Biochemist: Our target is a C-type lectin domain-containing protein from otophysan fish, possibly just one domain of it. Where does our nanobody sit?

Target: MSNEKKNWEESRQDCRNKGADLVIINSKEEQEFIGKQLGSSKAWIGLSDGDEEGKWKWVDDTPLTTEFWAKGEPNNVDEEDCAEILSLNGNFWNDHKCSHKEQWICEKRVSQ

Starting nanobody: EVQLVESGGGLVQPGRSLTLSCAASGFDITSTLQGWYRQAPGKQRELVAAIDLVMIIYADSVKGRFTISRDNAKNSIYLQMNSLRPEDTALYYCAALIPEGSVLIVYWGQGTQVTVSS

This is the structural model for those sequences.
């Protein structure tokens, strides 16, 4: 991955421009799979609470069910929070102000 | 261009076995991470198994029953599914995690349907 960074909305738009969207993570194994590739980096994933604070939704508008928050997260300090994956000390999510610039992860279905 | 073509799905009775195949093109599977995911109707997709050069991961629900493997010469990924259960019914996707310039992209195939019913 390169060192380029974007805020959450810019990151989502970059994915959308490539025919993709920000990644959705539904299992521990998926989390570990992605985290291995990240190394010690942080990256935006497709999860935010911007529509209603404290109510996290994926970019496909489904509610959060399976969670991988780091201990003490989300801390709800900011009113507009987005989720990032951390590969440090395991693979966990942290909430962060959506305007902060991070690396990001897309997912895309390819046709046959 | 990246392509992932799954095959081997079908209708089987509980307790039987199937082997899924994923033919990859547009990238070398030895340089990336690949996996099998599944999505049952009305549920979110979940990782079933993943493989790279050094490790293999399985979901707890399939551990001991499913085996992921690769054939580097054919640029192909496989999933051997034994002791199939009705809850294994799902659309199964091949996936690859590929760095592309400044972004990491998870690519998905179209999927192959596995239906386990009596």
């Amino acid at each position: 991955m390169s060192n380029e960074k974007k805020n959450w909305e810019e990151s989502r738009q970059d994915c959308r421009n490539k025919g993709a969207d920000l990644v959705i993570i539904n299992s521990k194994e998926e989390q570990e799979f992605i985290g291995k590739q990240l190394g010690s980096s942080k990256a935006w994933i497709g999860l935010s609470d911007g529509d209603e604070e404290g109510k996290w939704k994926w970019v496909d508008d489904t509610p959060l069910t399976t969670e991988f928050w780091a201990k003490g997260e989300p801390n709800n300090v900011d009113e507009e929070d987005c989720a990032e994956i951390l590969s440090l000390n395991g693979n966990f999510w942290n909430d962060h102000k959506c305007s902060h610039k991070e690396q990001w992860i897309c997912e895309k279905r390819v046709s046959q | 261009e990246v392509q992932l073509v799954e095959s081997g799905g079908g209708l089987v009775q509980p307790g039987r076995s199937l082997t899924l195949s994923c033919a990859a093109s547009g990238f070398d599977i030895t340089s990336t991470l690949q996996g099998w995911y599944r999505q049952a109707p009305g549920k979110q997709r979940e990782l079933v198994a993943a493989i790279d050069l050094v490790m293999i991961i399985y979901a707890d629900s399939v551990k001991g029953r499913f085996t992921i493997s690769r054939d580097n010469a054919k640029n192909s990924i496989y999933l051997q599914m034994n002791s199939l259960r009705p809850e294994d019914t799902a659309l199964y996707y091949c996936a690859a995690l590929i760095p592309e310039g400044s972004v990491l992209i998870v690519y998905w195939g179209q999927g192959t349907q596995v239906t386990v019913s009596s």

Structural biologist: Its CDR3 pairs with the target strand around C106 and K108, while CDR1, CDR2 and framework residues cover the helix bearing target E29, F33 and Q37. Numbering is sequential along each chain, not an antibody scheme. Every structure, gain, loss and tie here is computed, not measured.

Biochemist: How does L33P/D52Y compare with the starting design?

Structural biologist: It probably outperforms it, and becomes the incumbent. In CDR1, proline keeps leucine's contact with target F33 and adds Q37. In CDR2, aspartate only grazes target K36, whereas tyrosine rests against Q37. Fuller coverage of the helix may explain the gain, though neither change is isolated.

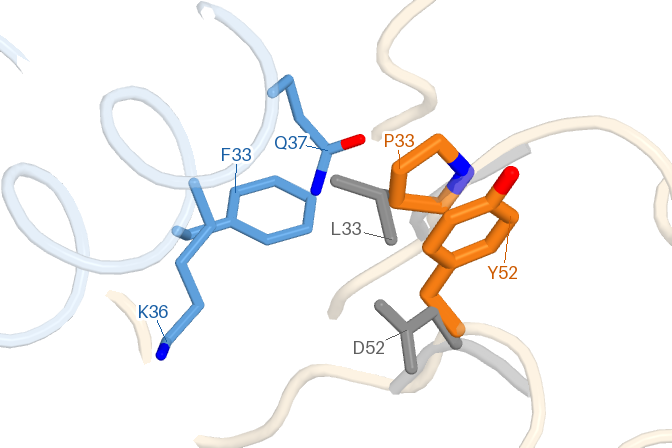
L33P/D52Y beside target F33, K36 and Q37, with old side chains gray, new ones orange and target residues blue. The close-ups each come from a single predicted structure, whose polar contacts are dashed; the text counts only contacts that most of the models share.

Biochemist: Does I57R/S102Y give better affinity than the incumbent?

Structural biologist: No, predicted affinity is far poorer. In CDR2, arginine forms a salt bridge with target E29 but loses isoleucine's contact with E32. In CDR3, a barely engaged serine becomes a tyrosine touching target M1, W104 and C106 and hydrogen-bonding to D14 and K18. However, the nanobody docks differently, so these contacts are not simple additions to the old interface.

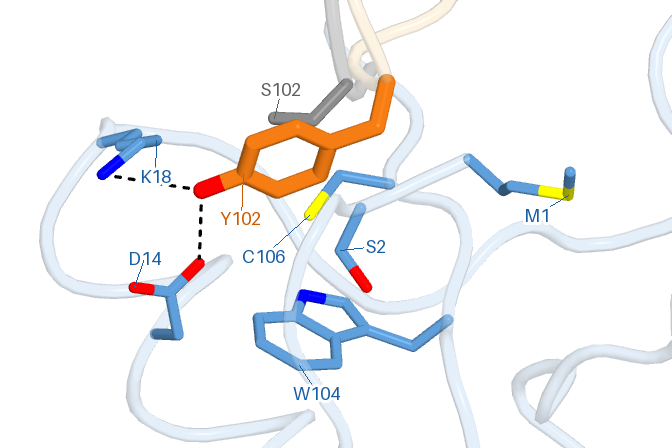
S102Y near target D14, K18, W104 and C106, with the old binder overlaid on the new pose.

Biochemist: Does the P33I/V106D candidate retain less affinity?

Structural biologist: Yes, far less is predicted, again in an altered pose. Isoleucine keeps target F33 but trades Q37 for E29 and E30. In CDR3, valine lies against target I34 and E107; aspartate loses I34 and brings its negative charge near E107. Repulsion plausibly contributes.

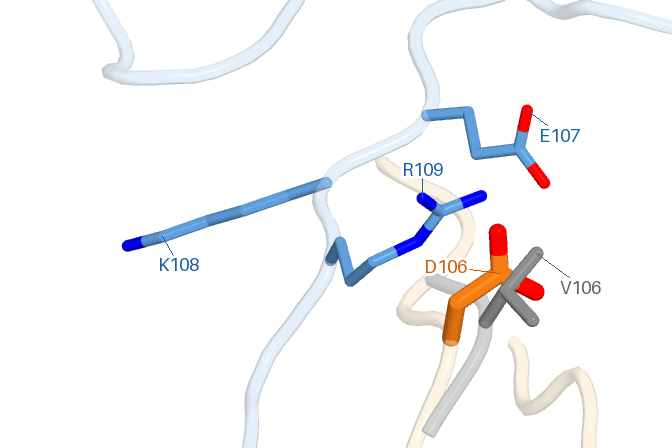
V106D near target E107, K108 and R109, with the old binder overlaid on the new pose.

Biochemist: How does Y107D fare against the incumbent?

Structural biologist: It probably underperforms by a wide margin. This CDR3 tyrosine lies across target K108 and V110. Aspartate makes a salt bridge with K108 but gives up V110, and binder W108 loses its backbone hydrogen bond to target K108. Apparently, a charge pair cannot replace the ring's broad packing.

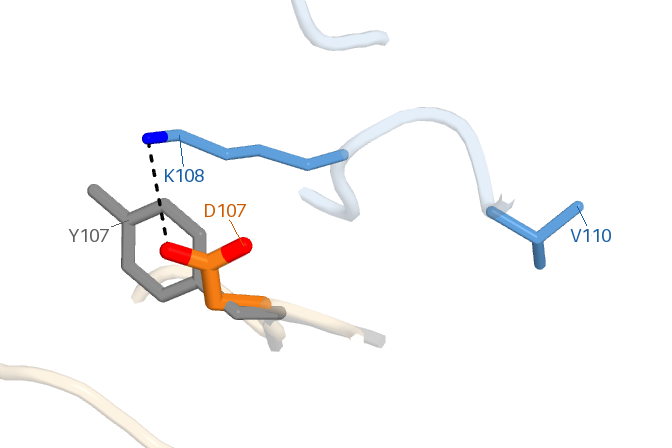
Y107D beside target K108 and V110.

Biochemist: Does L104M/I105Y improve affinity?

Structural biologist: No, predicted affinity is about equal, so the incumbent stays. Both changes lie in CDR3. Methionine preserves leucine's contact with target I105 and its backbone bond to C106, adding M1. Tyrosine keeps target C106 and adds A20. The extra contacts bring no evident benefit.

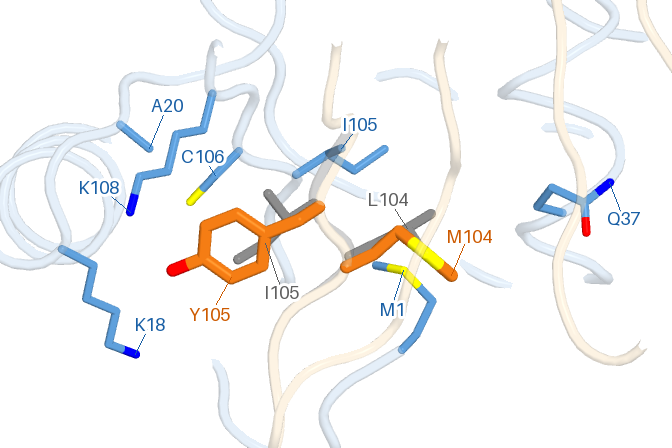
L104M/I105Y near target M1, A20, I105 and C106.

Biochemist: Does the V106L candidate retain less affinity?

Structural biologist: No, it is predicted to hold more, and V106L is carried forward. Leucine keeps the backbone bonds to target C106 and K108 and the contact with E107, though not valine's contact with I34. A longer nonpolar side chain may fit better between strand and helix, but the contacts don't explain the gain.

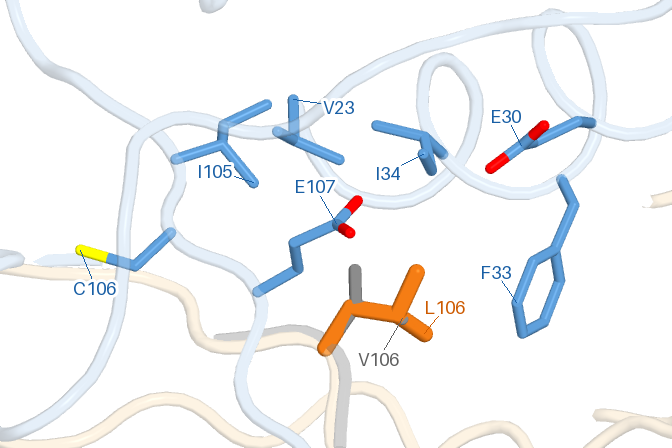
V106L among target F33, I34, C106 and E107.

Biochemist: How does P33V/Y107I compare with this incumbent?

Structural biologist: It probably falls far short. Valine retains target F33 and Q37, adding a backbone hydrogen bond to Q37, and isoleucine still touches target K108 and V110. Elsewhere, the framework loses interactions with target N26 and R109. Removing the tyrosine is a suspect, given Y107D, but either change could be responsible.

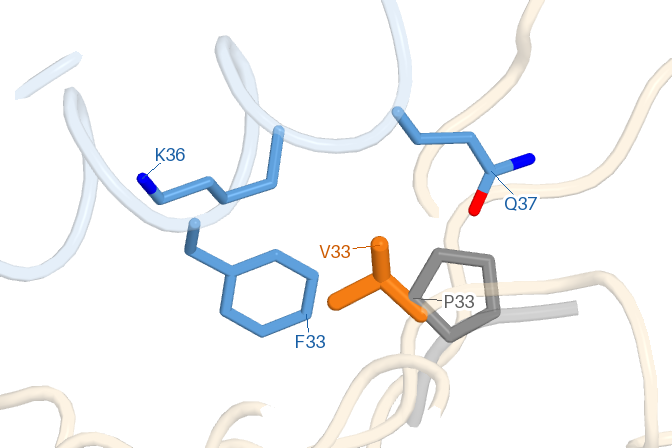
P33V beside target F33, K36 and Q37.

Biochemist: Does S102A/V103I give better affinity?

Structural biologist: No, predicted affinity is poorer. Alanine still touches target E4 but lacks serine's hydroxyl and loses that hydrogen bond. Next along CDR3, isoleucine keeps valine's contacts with target K18 and W104 but loses C106. Either loss might matter.

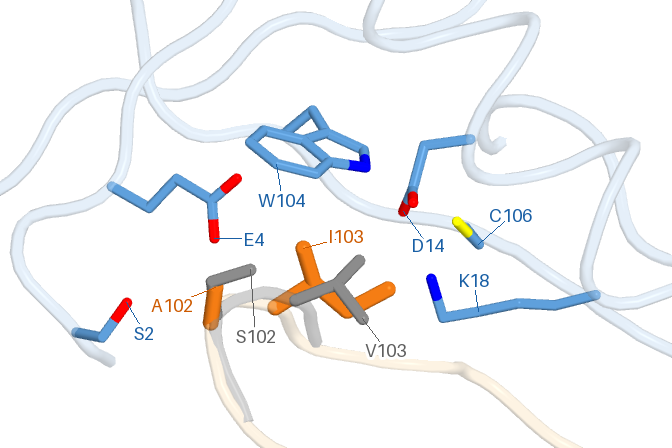
S102A/V103I near target E4, K18, W104 and C106.

Biochemist: Does I57L leave the binder with less affinity?

Structural biologist: No, it is expected to retain about the same. Leucine stays against target E29 and E32 while losing F33, which suggests that this particular contact with the ring is dispensable.

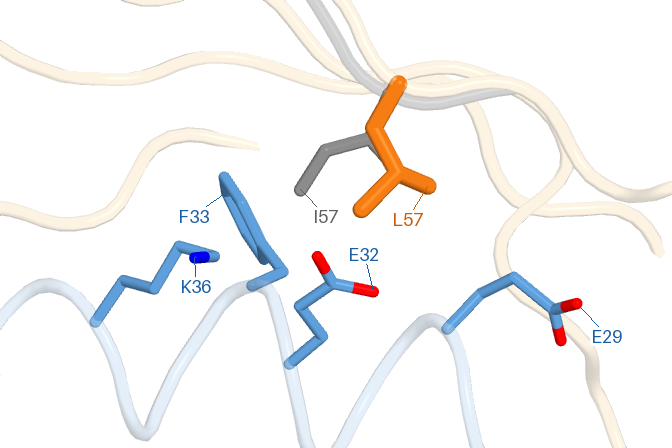
I57L beside target E29, E32 and F33.

Biochemist: How does Y52F affect the binder?

Structural biologist: It probably matches the incumbent. Tyrosine now only brushes target Q37, and phenylalanine settles against it. The two differ by a hydroxyl, which seems to contribute little here.

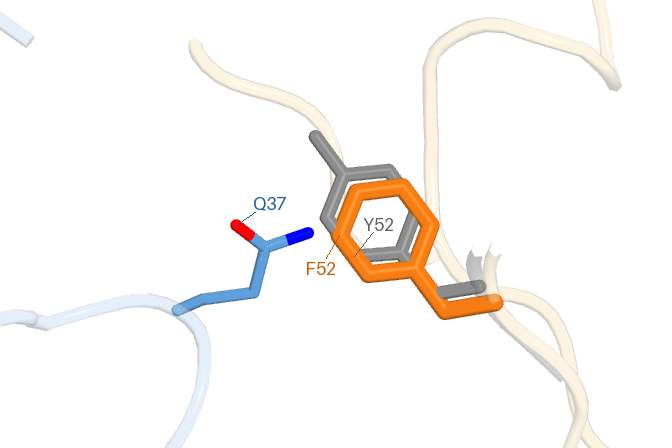
Y52F beside target Q37.

Biochemist: Does G35W/G101T improve affinity?

Structural biologist: No, modelled affinity is about equal. In CDR1, glycine scarcely reaches target F33, whereas tryptophan meets E30, F33 and I34. In CDR3, threonine preserves glycine's backbone bond to target S2. Binder Q44 loses its hold on target N26, perhaps offsetting the new packing.

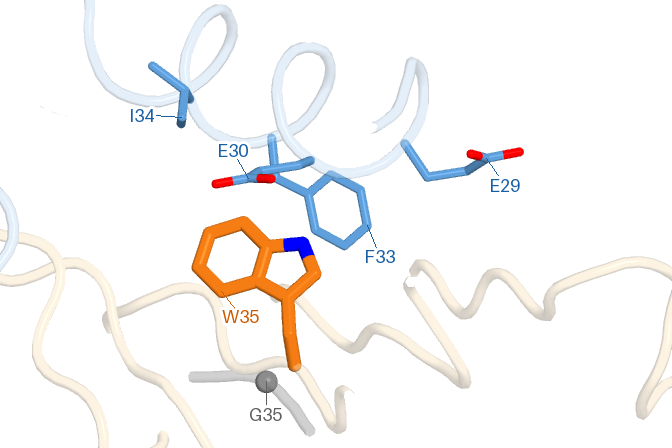
G35W near target E30, F33 and I34.

Biochemist: Does the V103M/I105A candidate retain less affinity?

Structural biologist: Yes, much less is predicted. Methionine keeps target W104 and C106 but loses K18, while alanine hardly reaches target C106, where isoleucine sits close. Hydrogen bonds to target E4 and V110 also disappear. Thinner packing along the strand is a plausible cause, though the changes cannot be separated.

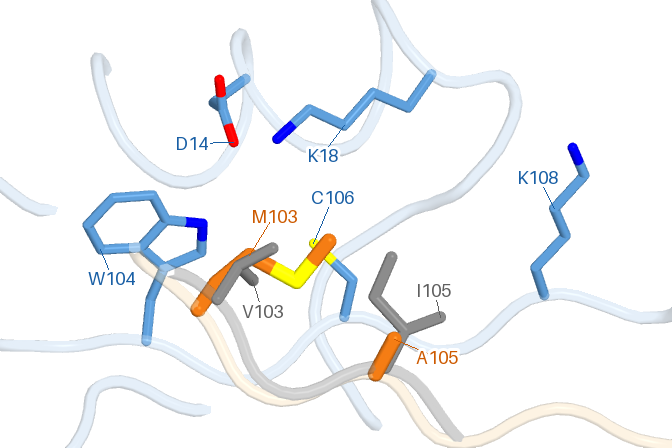
V103M/I105A near target K18, W104 and C106.

Biochemist: How does L104D/Y107N compare?

Structural biologist: It probably does far worse. Leucine contacts target M1 and I105, and tyrosine covers target K108 and V110. The candidate cannot be placed reliably, so its contacts are unknown. Small polar side chains presumably suit these packing sites poorly.

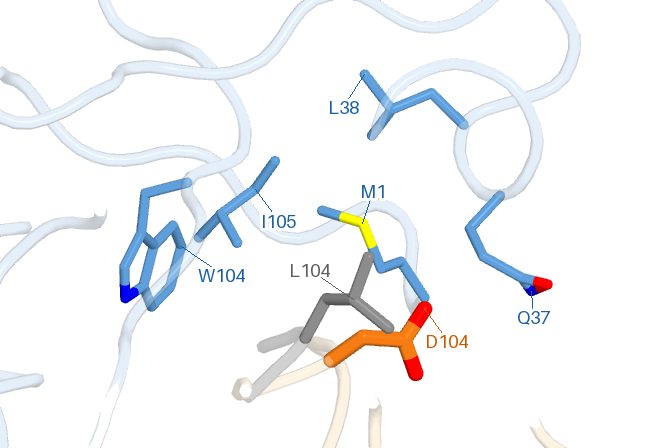
L104D near target M1, Q37 and I105, with the candidate overlaid on the earlier design's pose.

Biochemist: Does I105F give better affinity?

Structural biologist: No, computed affinity is about equal. Phenylalanine keeps target C106 and reaches K18, while binder V103 loses that same lysine. As with the earlier tyrosine, a ring seems tolerated here without being rewarded.

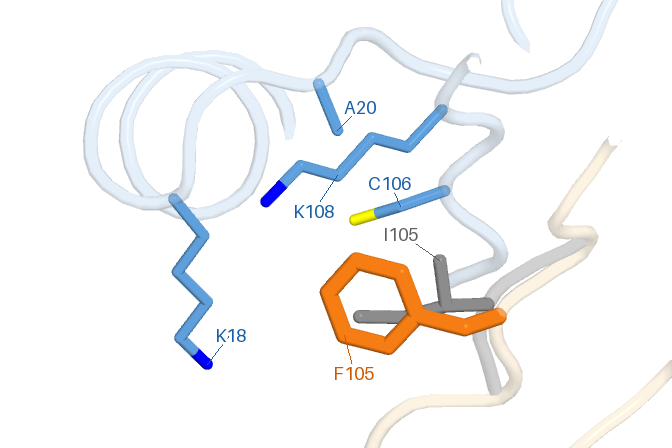
I105F beside target K18 and C106.

Biochemist: Does the S102G candidate retain less affinity?

Structural biologist: No, about the same is predicted, so serine stays. Glycine gives up the packing and hydrogen bond with target E4 and only skims M1 and S2. That bond therefore looks dispensable, which shifts suspicion toward V103I in the earlier pair.

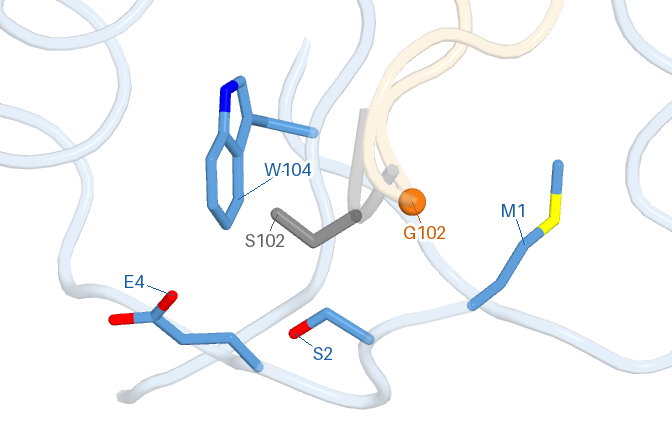
S102G near target M1, S2 and E4.

Biochemist: How does P99I/S102G fare against the incumbent?

Structural biologist: It probably outperforms it, and both changes are kept. In CDR3, isoleucine rests on target M1, which proline barely reaches. Glycine exchanges serine's contacts with target E4 for a backbone bond to S2. Since S102G alone is neutral, P99I appears to matter, by itself or with glycine. Removing proline's constraint may let the loop settle against the target's N-terminus.

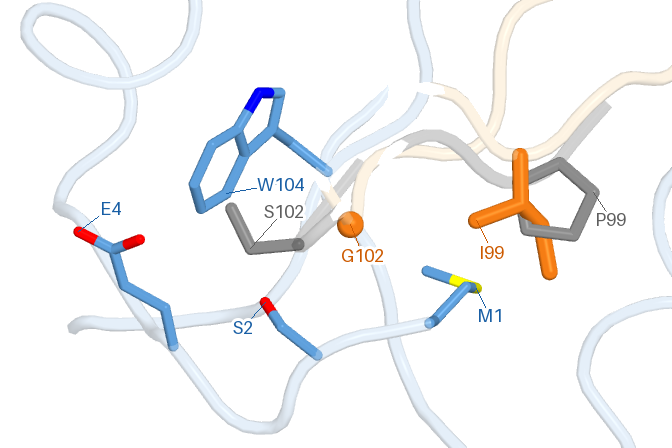
P99I/S102G near target M1, S2 and E4.

Biochemist: Does A59R/L97G give better affinity?

Structural biologist: No, predicted affinity is far poorer. In CDR2, arginine adds a salt bridge to target E29, which alanine simply touches. In CDR3, leucine covers target F33, I34 and Q37, whereas glycine only grazes Q37; binder Y52 loses that glutamine too. The lost packing plausibly outweighs the charge pair, although neither change is tested alone.

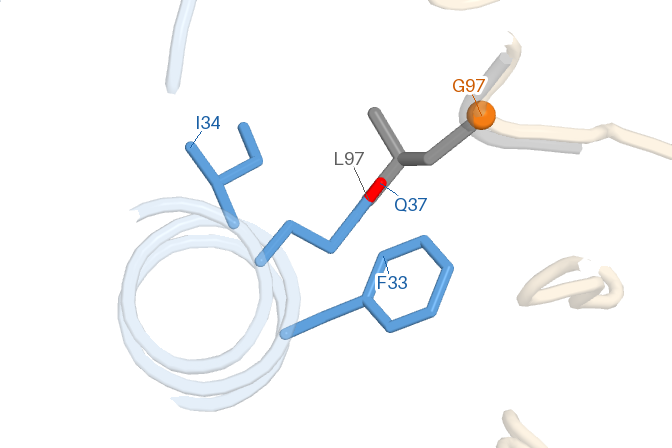
L97G beside target F33, I34 and Q37.

Biochemist: Which design comes out best overall?

Structural biologist: The one carrying L33P/D52Y/P99I/S102G/V106L. It is predicted to bind far better than the start, with a confidently modelled interface.

Its sequence: EVQLVESGGGLVQPGRSLTLSCAASGFDITSTPQGWYRQAPGKQRELVAAIYLVMIIYADSVKGRFTISRDNAKNSIYLQMNSLRPEDTALYYCAALIIEGGVLILYWGQGTQVTVSS

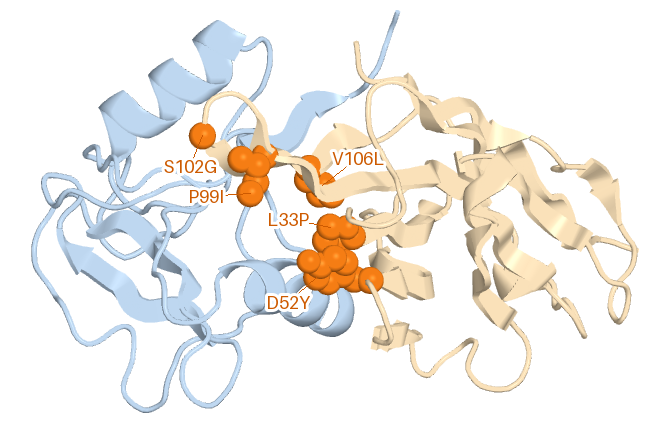
The whole final complex, with the target pale blue, the binder pale orange and side chains that differ from the start as orange spheres.

Biochemist: So what does this target want from a binder?

Structural biologist: The predictions favor backbone pairing from binder positions 104, 106 and 108 to target C106, K108 and V110, supported by substantial nonpolar or aromatic side chains. On the binder, that means valine at 103, leucine or methionine at 104, isoleucine or a ring at 105, leucine at 106 and tyrosine at 107.

Against the target helix, they favor binder P33, a ring at 52 and L97, while framework Y37 and R45 supply polar partners for target E30. At the target's N-terminus, they favor binder I99 together with G102.

They argue against aspartate along the binder's paired strand and, on the evidence of paired changes, against shrinking its positions 97 or 105. Nor do they reward trading packing for charge pairs: every candidate here that gains a salt bridge is predicted to bind far worse.